A tryptophan on one helix of N-acetylornithine carbamoyltransferase from Bacteroidota offered its broad ring to the binder, as part of a largely helical site that also held other tryptophans, aliphatic side chains and charged groups. The binder was a 92-residue miniprotein. All structures and binding effects described here came from computational prediction, not from laboratory measurement.

Target sequence: MVSLESATLHPLQSLTDVITISEALKTSPIQKPKPKIVLTWAPHVKPLPQCVANSFSQWMTAWNKADFVITHPEDYELSEAFTKGTTITHNQNEALKDADFVYVKNWSTFKDYGKIYESNPEWMLTNKKLTLTNNAKVMHCLPVRRNVELSDEILDGPHSIITQEAGNRVWAAQAVISEILKNNG

Starting binder: GLFDDFMKLVKIFLELRRASNKKEFEKLVKRFEKAAKKVAKEAKKEDDSEALRKLKLENLEFFYEFFKKRAKKSGSASKALKALKDLMEIFQ

In silico complex, binder last:
Amino acid sequence: MVSLESATLHPLQSLTDVITISEALKTSPIQKPKPKIVLTWAPHVKPLPQCVANSFSQWMTAWNKADFVITHPEDYELSEAFTKGTTITHNQNEALKDADFVYVKNWSTFKDYGKIYESNPEWMLTNKKLTLTNNAKVMHCLPVRRNVELSDEILDGPHSIITQEAGNRVWAAQAVISEILKNNG
Amino acid sequence: GLFDDFMKLVKIFLELRRASNKKEFEKLVKRFEKAAKKVAKEAKKEDDSEALRKLKLENLEFFYEFFKKRAKKSGSASKALKALKDLMEIFQ
């Protein structure tokens, strides 16, 4: 049984990704009334929790200022509690078309009792796949597995706003950790 | 709009974590109080969806606990706490 606390991140942490997107739109405006934002599943060397993907999806749907699309392999459904009403496709290339932001994350399935871990390496984000996008900015919550989740060329290249995102998320994480460690006011 | 004002409030809170001295901290707390009152004013004019309201409330609760711990030693923190309480009541 998954507790509510393990299903999502601390609310302040996921909100900083929305702030990062808002900042990026102000500095590099798009020529559309709404940005297309894609959350894409990515391979990893081991299965990871769904909490980052759930929190991001929750904020994207609640914010409701974007054309939000989720893409993942079959059987990698996120909880409907966080994704209800969102466009979901198992065709990554279709999802990436005309995207303005691509959020990259691995997560595990809840339905995979007894199955062998599947890597799906063809899901790795690459520069070739980015050519389908509208010059998308690439995000990831870190740490990232280079050349597993996304290529080095993307991570170190001009599409990546991962450093800016990390800056905002680091301050949020430090605030949360500091308040947990301090018991005196 | 309401969401933009809320994001500004959040950014001020994050700046509080980086204050290097008490004078800078107290200035930022006053800015936080003013921003919280502005969000409250906008929230009375504009309704969020239930989902967005709940997410905002969770963040406000975190801010509330921060100022609650500091209100005994800082009048500005006590004022910020009151502004937060008023704002949180609007989102409930």

The binder faced the target with its first and third helices. Each design was made from the current lead, the best binder so far, and compared with it.

The first design put phenylalanine in place of Arg18 and leucine in place of Glu58, and the modeled complex suggested much looser binding. Arg18, on helix 1, had rested against target Trp171, and Glu58, on helix 3, against target Pro11. Hydrophobic replacements might seem suited to such partners, but the variant could not be placed reliably, and neither substitution could be blamed alone.

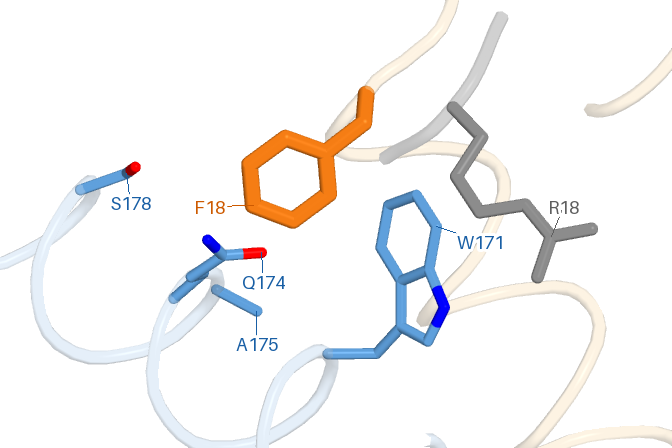
Phenylalanine (orange) in place of binder Arg18 (gray), with target Trp171, Gln174, Ala175 and Ser178 in blue. Each close-up shows one of several predicted models, with close polar atoms joined by dashes; the text follows the consensus of the predictions, so the two can differ.

With alanine in place of Leu55 and lysine in place of Arg70, the binder was predicted to engage the target less strongly. On helix 3, Leu55 had lain against target Gln58 and Trp59, while Arg70 had formed a salt bridge with target Glu179. Lysine preserved the charge and alanine removed bulk, so lost packing was plausible, though no dependable pose emerged to support that.

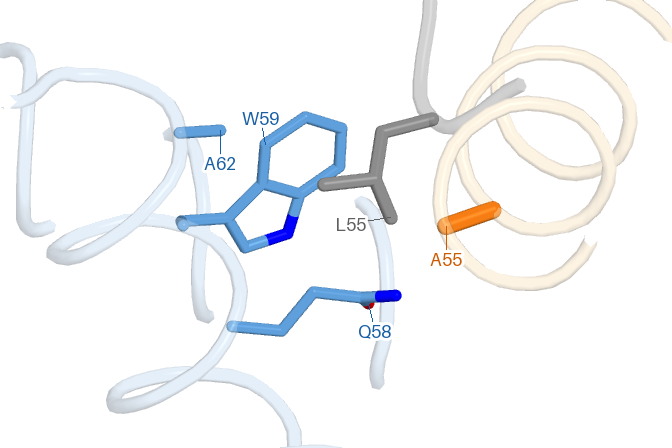
Alanine in place of binder Leu55, with target Gln58, Trp59 and Ala62.

Methionine in place of Phe3, with tyrosine in place of Arg17, was flagged for a large predicted gain in affinity. On helix 1, Met3 kept target Trp63 but let go of Val18 and Trp59. Tyr17 only grazed target Gln174, giving up arginine's contacts with Ala175, Ser178 and Glu179 but also removing a positive charge near target Lys182. Binder Phe6 and Asn59 now reached target Leu15, and binder Lys11 hydrogen-bonded to target Asn168, so the helices may have settled better overall. Both substitutions were carried forward in the current lead.

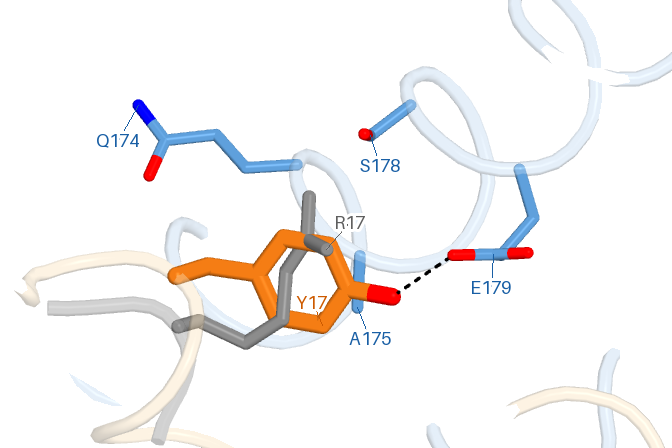
Tyrosine in place of binder Arg17, with target Gln174, Ala175, Ser178 and Glu179.

In simulations of the complex, the design with valine in place of Leu55 was predicted to bind less favorably. Valine still met target Gln58 and Trp59 and added Ala62, but binder Lys11 lost its hydrogen bond to target Asn168. A short, beta-branched side chain may have suited this helical position less well, despite touching more neighbors.

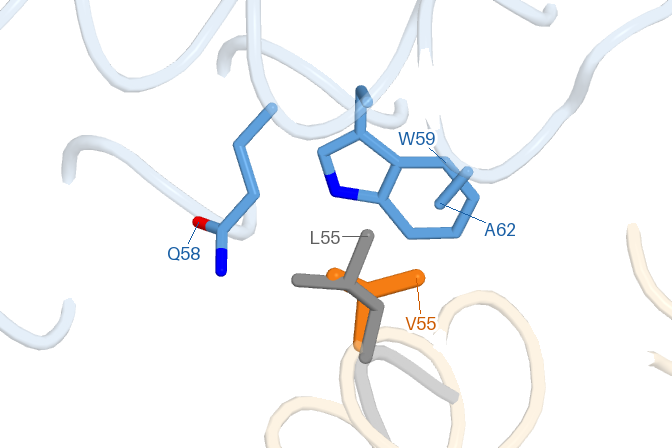
Valine in place of binder Leu55, with target Gln58, Trp59 and Ala62.

The model suggested that threonine in place of Met7 greatly loosened binding. Methionine had stretched from helix 1 across target Ile19 and Ser22, whereas threonine reached only Ile19, and the bond from binder Lys11 to target Asn168 again disappeared. This spot appeared to need a long, nonpolar side chain.

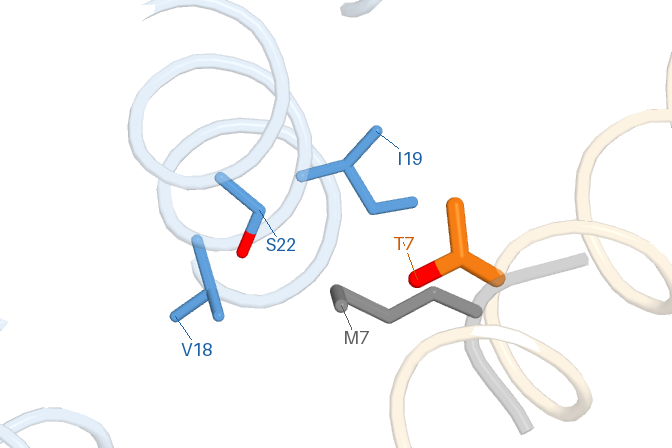
Threonine in place of binder Met7, with target Val18, Ile19 and Ser22.

The design with threonine in place of Val10 was predicted to engage the target more strongly. Both side chains sat on helix 1 against target Leu15 and Ile19. Threonine kept valine's shape while adding a hydroxyl, but no new contact explained the gain. This design became the current lead.

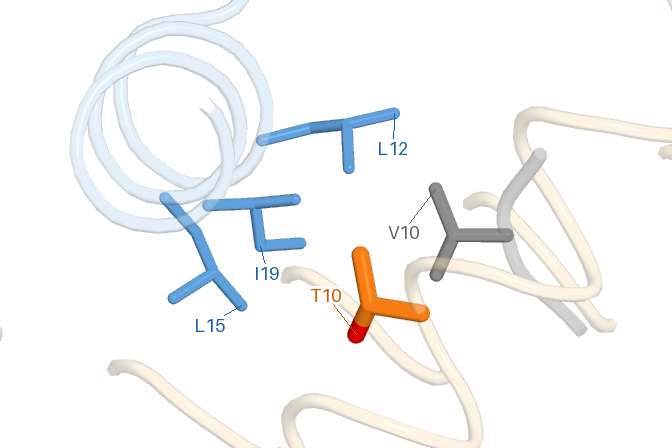
Threonine in place of binder Val10, with target Leu12, Leu15 and Ile19.

Glutamine in place of Leu14, with phenylalanine in place of Glu61, was flagged for a large predicted loss of affinity. On helix 1, Gln14 retained leucine's contact with target Trp171 and added Asn168, while Phe61 lost glutamate's contact with target Met1. Binder Asn59 also lost its hydrogen bond to the backbone of target Leu12, and binder Phe63 left that same leucine. A weakened hold by helix 3 may have mattered, whichever substitution caused it.

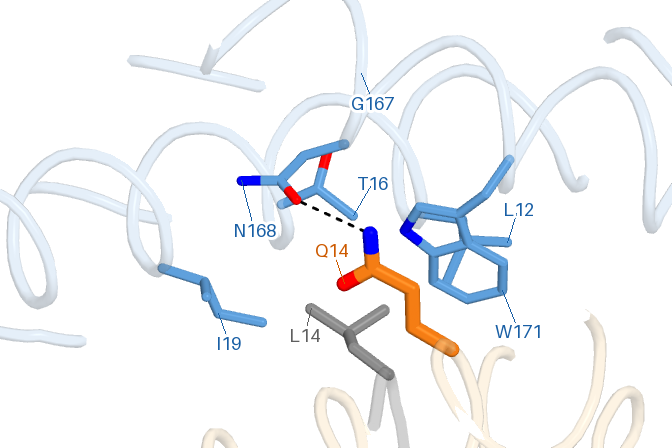
Glutamine in place of binder Leu14, with target residues including Leu12, Asn168 and Trp171.

From the simulations, the design with tyrosine in place of Asp4 and methionine in place of Phe6 was expected to bind far less favorably. On helix 1, Asp4 had made no lasting target contact, while Phe6 had leaned on target Leu15. Losing that ring was one possible cause, but the pose was too uncertain to interpret.

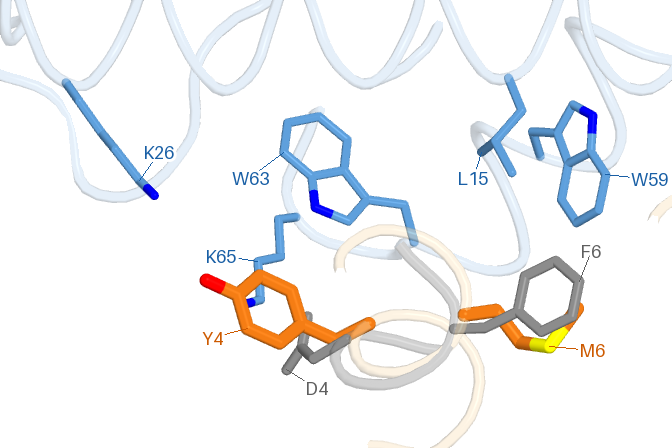
Methionine in place of binder Phe6 and tyrosine in place of Asp4, overlaid on the earlier pose, with target residues including Leu15, Trp59 and Trp63.

The modeled complex suggested that asparagine in place of Ser49 left binding about unchanged. This loop residue went from having no stable partner to brushing target Gln58, while binder Phe62 lost touch with target Ala175. The position seemed peripheral, and the substitution was not kept.

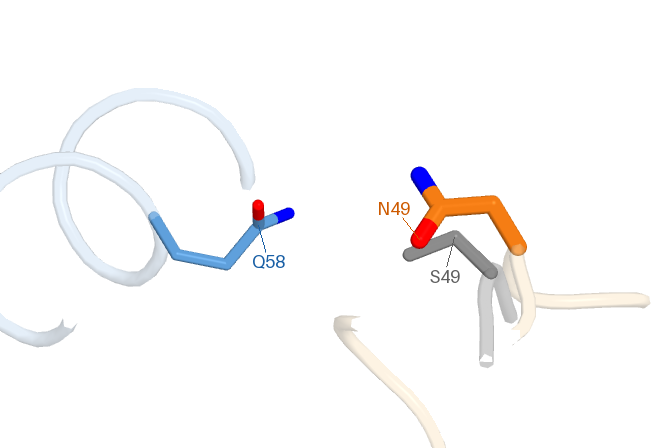
Asparagine in place of binder Ser49, with target Gln58.

With arginine in place of Leu14, the binder was predicted to engage the target less strongly. Arginine stayed against target Trp171 and hydrogen-bonded to Asn168, yet target Leu12 again lost its hydrogen bond from binder Asn59 and its contact with binder Phe63. The new polar bond apparently did not repay those losses.

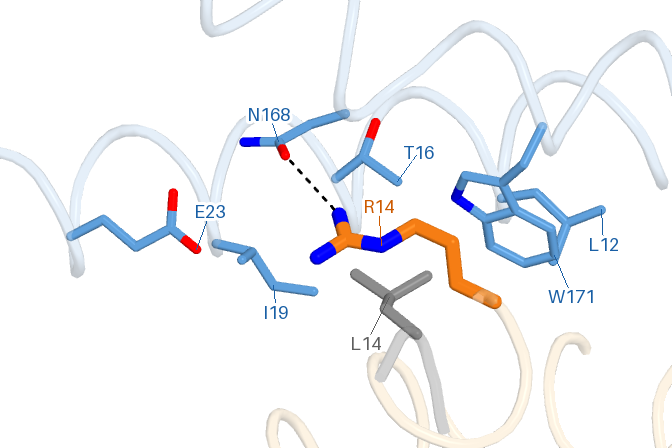
Arginine in place of binder Leu14, with target residues including Leu12, Asn168 and Trp171.

Glutamine in place of Leu14, now with glutamate in place of Ser49, was flagged for a steep drop in computed affinity. The binder shifted, and neither new residue held on to the target. Position 14 left target Trp171, binder Phe62 left target Ala175, and binder Asn59 lost its backbone hydrogen bond. That bond had broken whenever Leu14 was replaced, hinting that leucine helped seat the whole binder.

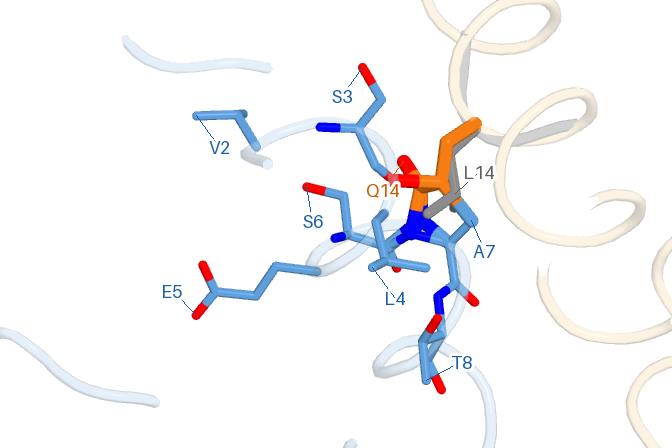
Glutamine in place of binder Leu14, with the earlier binder overlaid on the new pose beside target Val2 through Thr8.

In simulations, the design with methionine in place of Leu55 was predicted to bind about as favorably as the current lead. Methionine kept target Gln58 and Trp59 and extended to Pro11, Ser55 and Phe82, although binder Phe62 lost target Ala175. A long hydrophobic chain seemed to serve where valine had fallen short, but the wider reach brought no advantage, and leucine stayed.

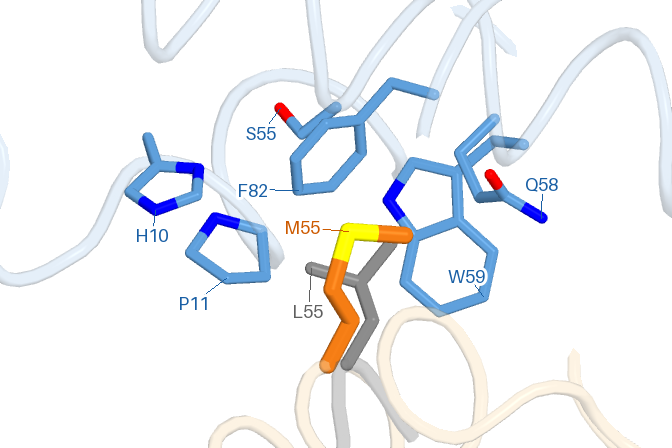
Methionine in place of binder Leu55, with target residues including Pro11, Gln58, Trp59 and Phe82.

The model suggested that isoleucine in place of Ala51, with asparagine in place of Phe63, loosened binding sharply. On helix 3, Ala51 had lacked a regular partner, whereas Phe63 had covered target Leu12. A small polar amide would be a poor match for that leucine, but without a trustworthy pose or separate variants, the cause remained open.

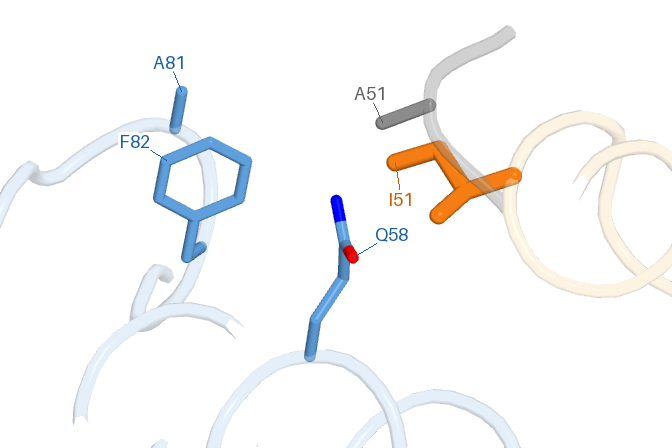
Isoleucine in place of binder Ala51, with target Gln58, Ala81 and Phe82.

The design with glutamine in place of Asp4 and glycine in place of Lys11 was predicted to engage the target far less strongly. Position 4 had no persistent contact either way. Glycine erased the salt bridge to target Glu23, and binder Asn59 stopped packing against target Leu12. The lost charge pair and glycine's tendency to destabilize helices were both plausible contributors.

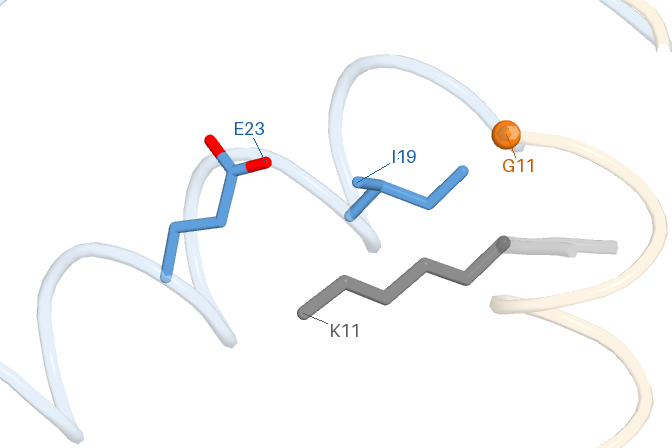
Glycine in place of binder Lys11, with target Ile19 and Glu23.

Phenylalanine in place of Leu52 was flagged for a large loss of predicted affinity. Leucine, on helix 3, had nestled against target Trp59 and Ala62. The ring kept Ala62 but traded Trp59 for target Gln58 and Thr61, and binder Asn59 lost target Pro11. Phenylalanine was probably too bulky for leucine's niche.

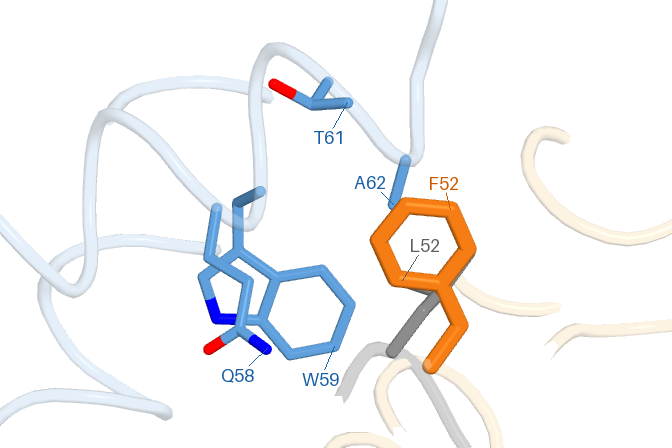
Phenylalanine in place of binder Leu52, with target Gln58, Trp59, Thr61 and Ala62.

From the simulations, the design with arginine in place of Tyr17 and valine in place of Asn59 was expected to bind about as favorably as the current lead. Tyr17 by then lay against target Trp171; arginine kept that contact and added Ala175. Valine gave up the backbone hydrogen bond but stayed against target Pro11 and Leu12 and reached Trp59. Packing may have compensated, or the substitutions may have offset each other. Neither was kept.

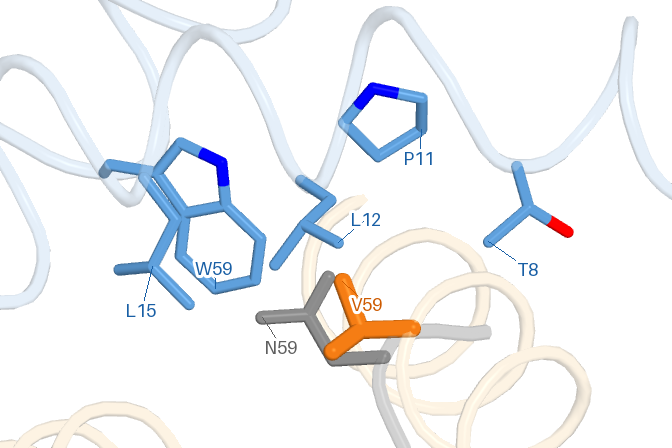
Valine in place of binder Asn59, with target residues including Pro11, Leu12 and Trp59.

The modeled complex suggested that tyrosine in place of Lys56 loosened binding. Lysine, on helix 3, had only skimmed target Trp59, and tyrosine found no lasting partner. So small a change in contact did little to explain the loss.

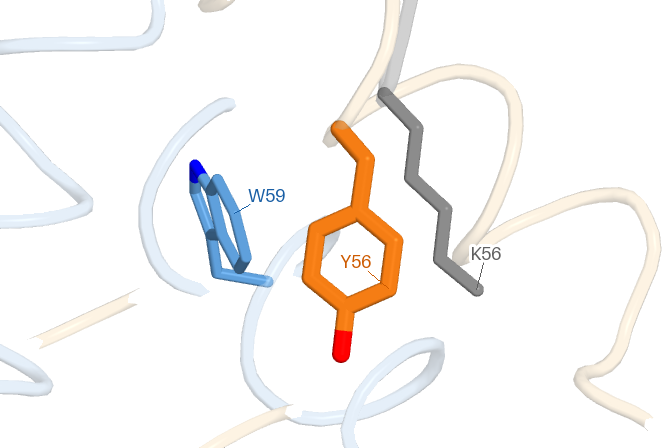
Tyrosine in place of binder Lys56, with target Trp59.

The best design overall carried methionine in place of Phe3, threonine in place of Val10 and tyrosine in place of Arg17. It had a confidently modeled interface and was predicted to bind far better than the starting binder.

Final binder: GLMDDFMKLTKIFLELYRASNKKEFEKLVKRFEKAAKKVAKEAKKEDDSEALRKLKLENLEFFYEFFKKRAKKSGSASKALKALKDLMEIFQ

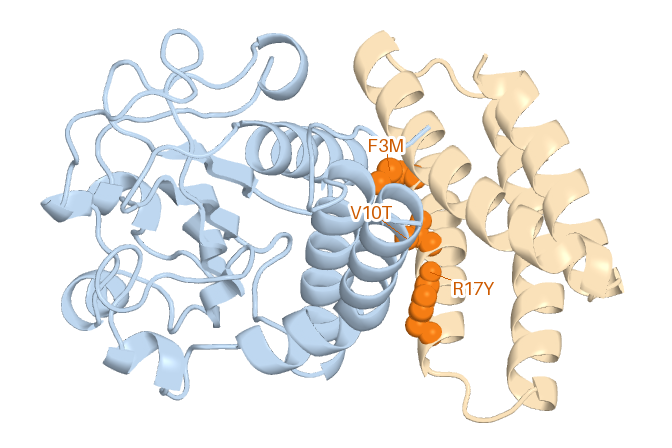
The final complex, with the target pale blue, the binder pale orange and the substituted side chains as orange spheres.

Taken together, the predictions favored two helices presenting well-fitted, mostly nonpolar side chains. On binder helix 1, that meant a long Met7 over target Ile19 and Ser22, threonine at position 10 beside target Leu15, and Leu14 against target Trp171. Met3 and Tyr17 earned their place only as a pair. On helix 3, the predictions favored leucine at 52 and leucine or methionine at 55, both against target Trp59.

Paired substitutions gave less direct support for keeping the binder's aromatic Phe6 and Phe63 against target leucines and its positive Lys11 opposite target Glu23. Binder position 59 appeared to accept either a hydrogen-bonding asparagine or, alongside Arg17, a valine. The predictions disfavored short, branched residues at binder positions 7 and 55, polar or charged ones at 14, phenylalanine at 52 and tyrosine at 56.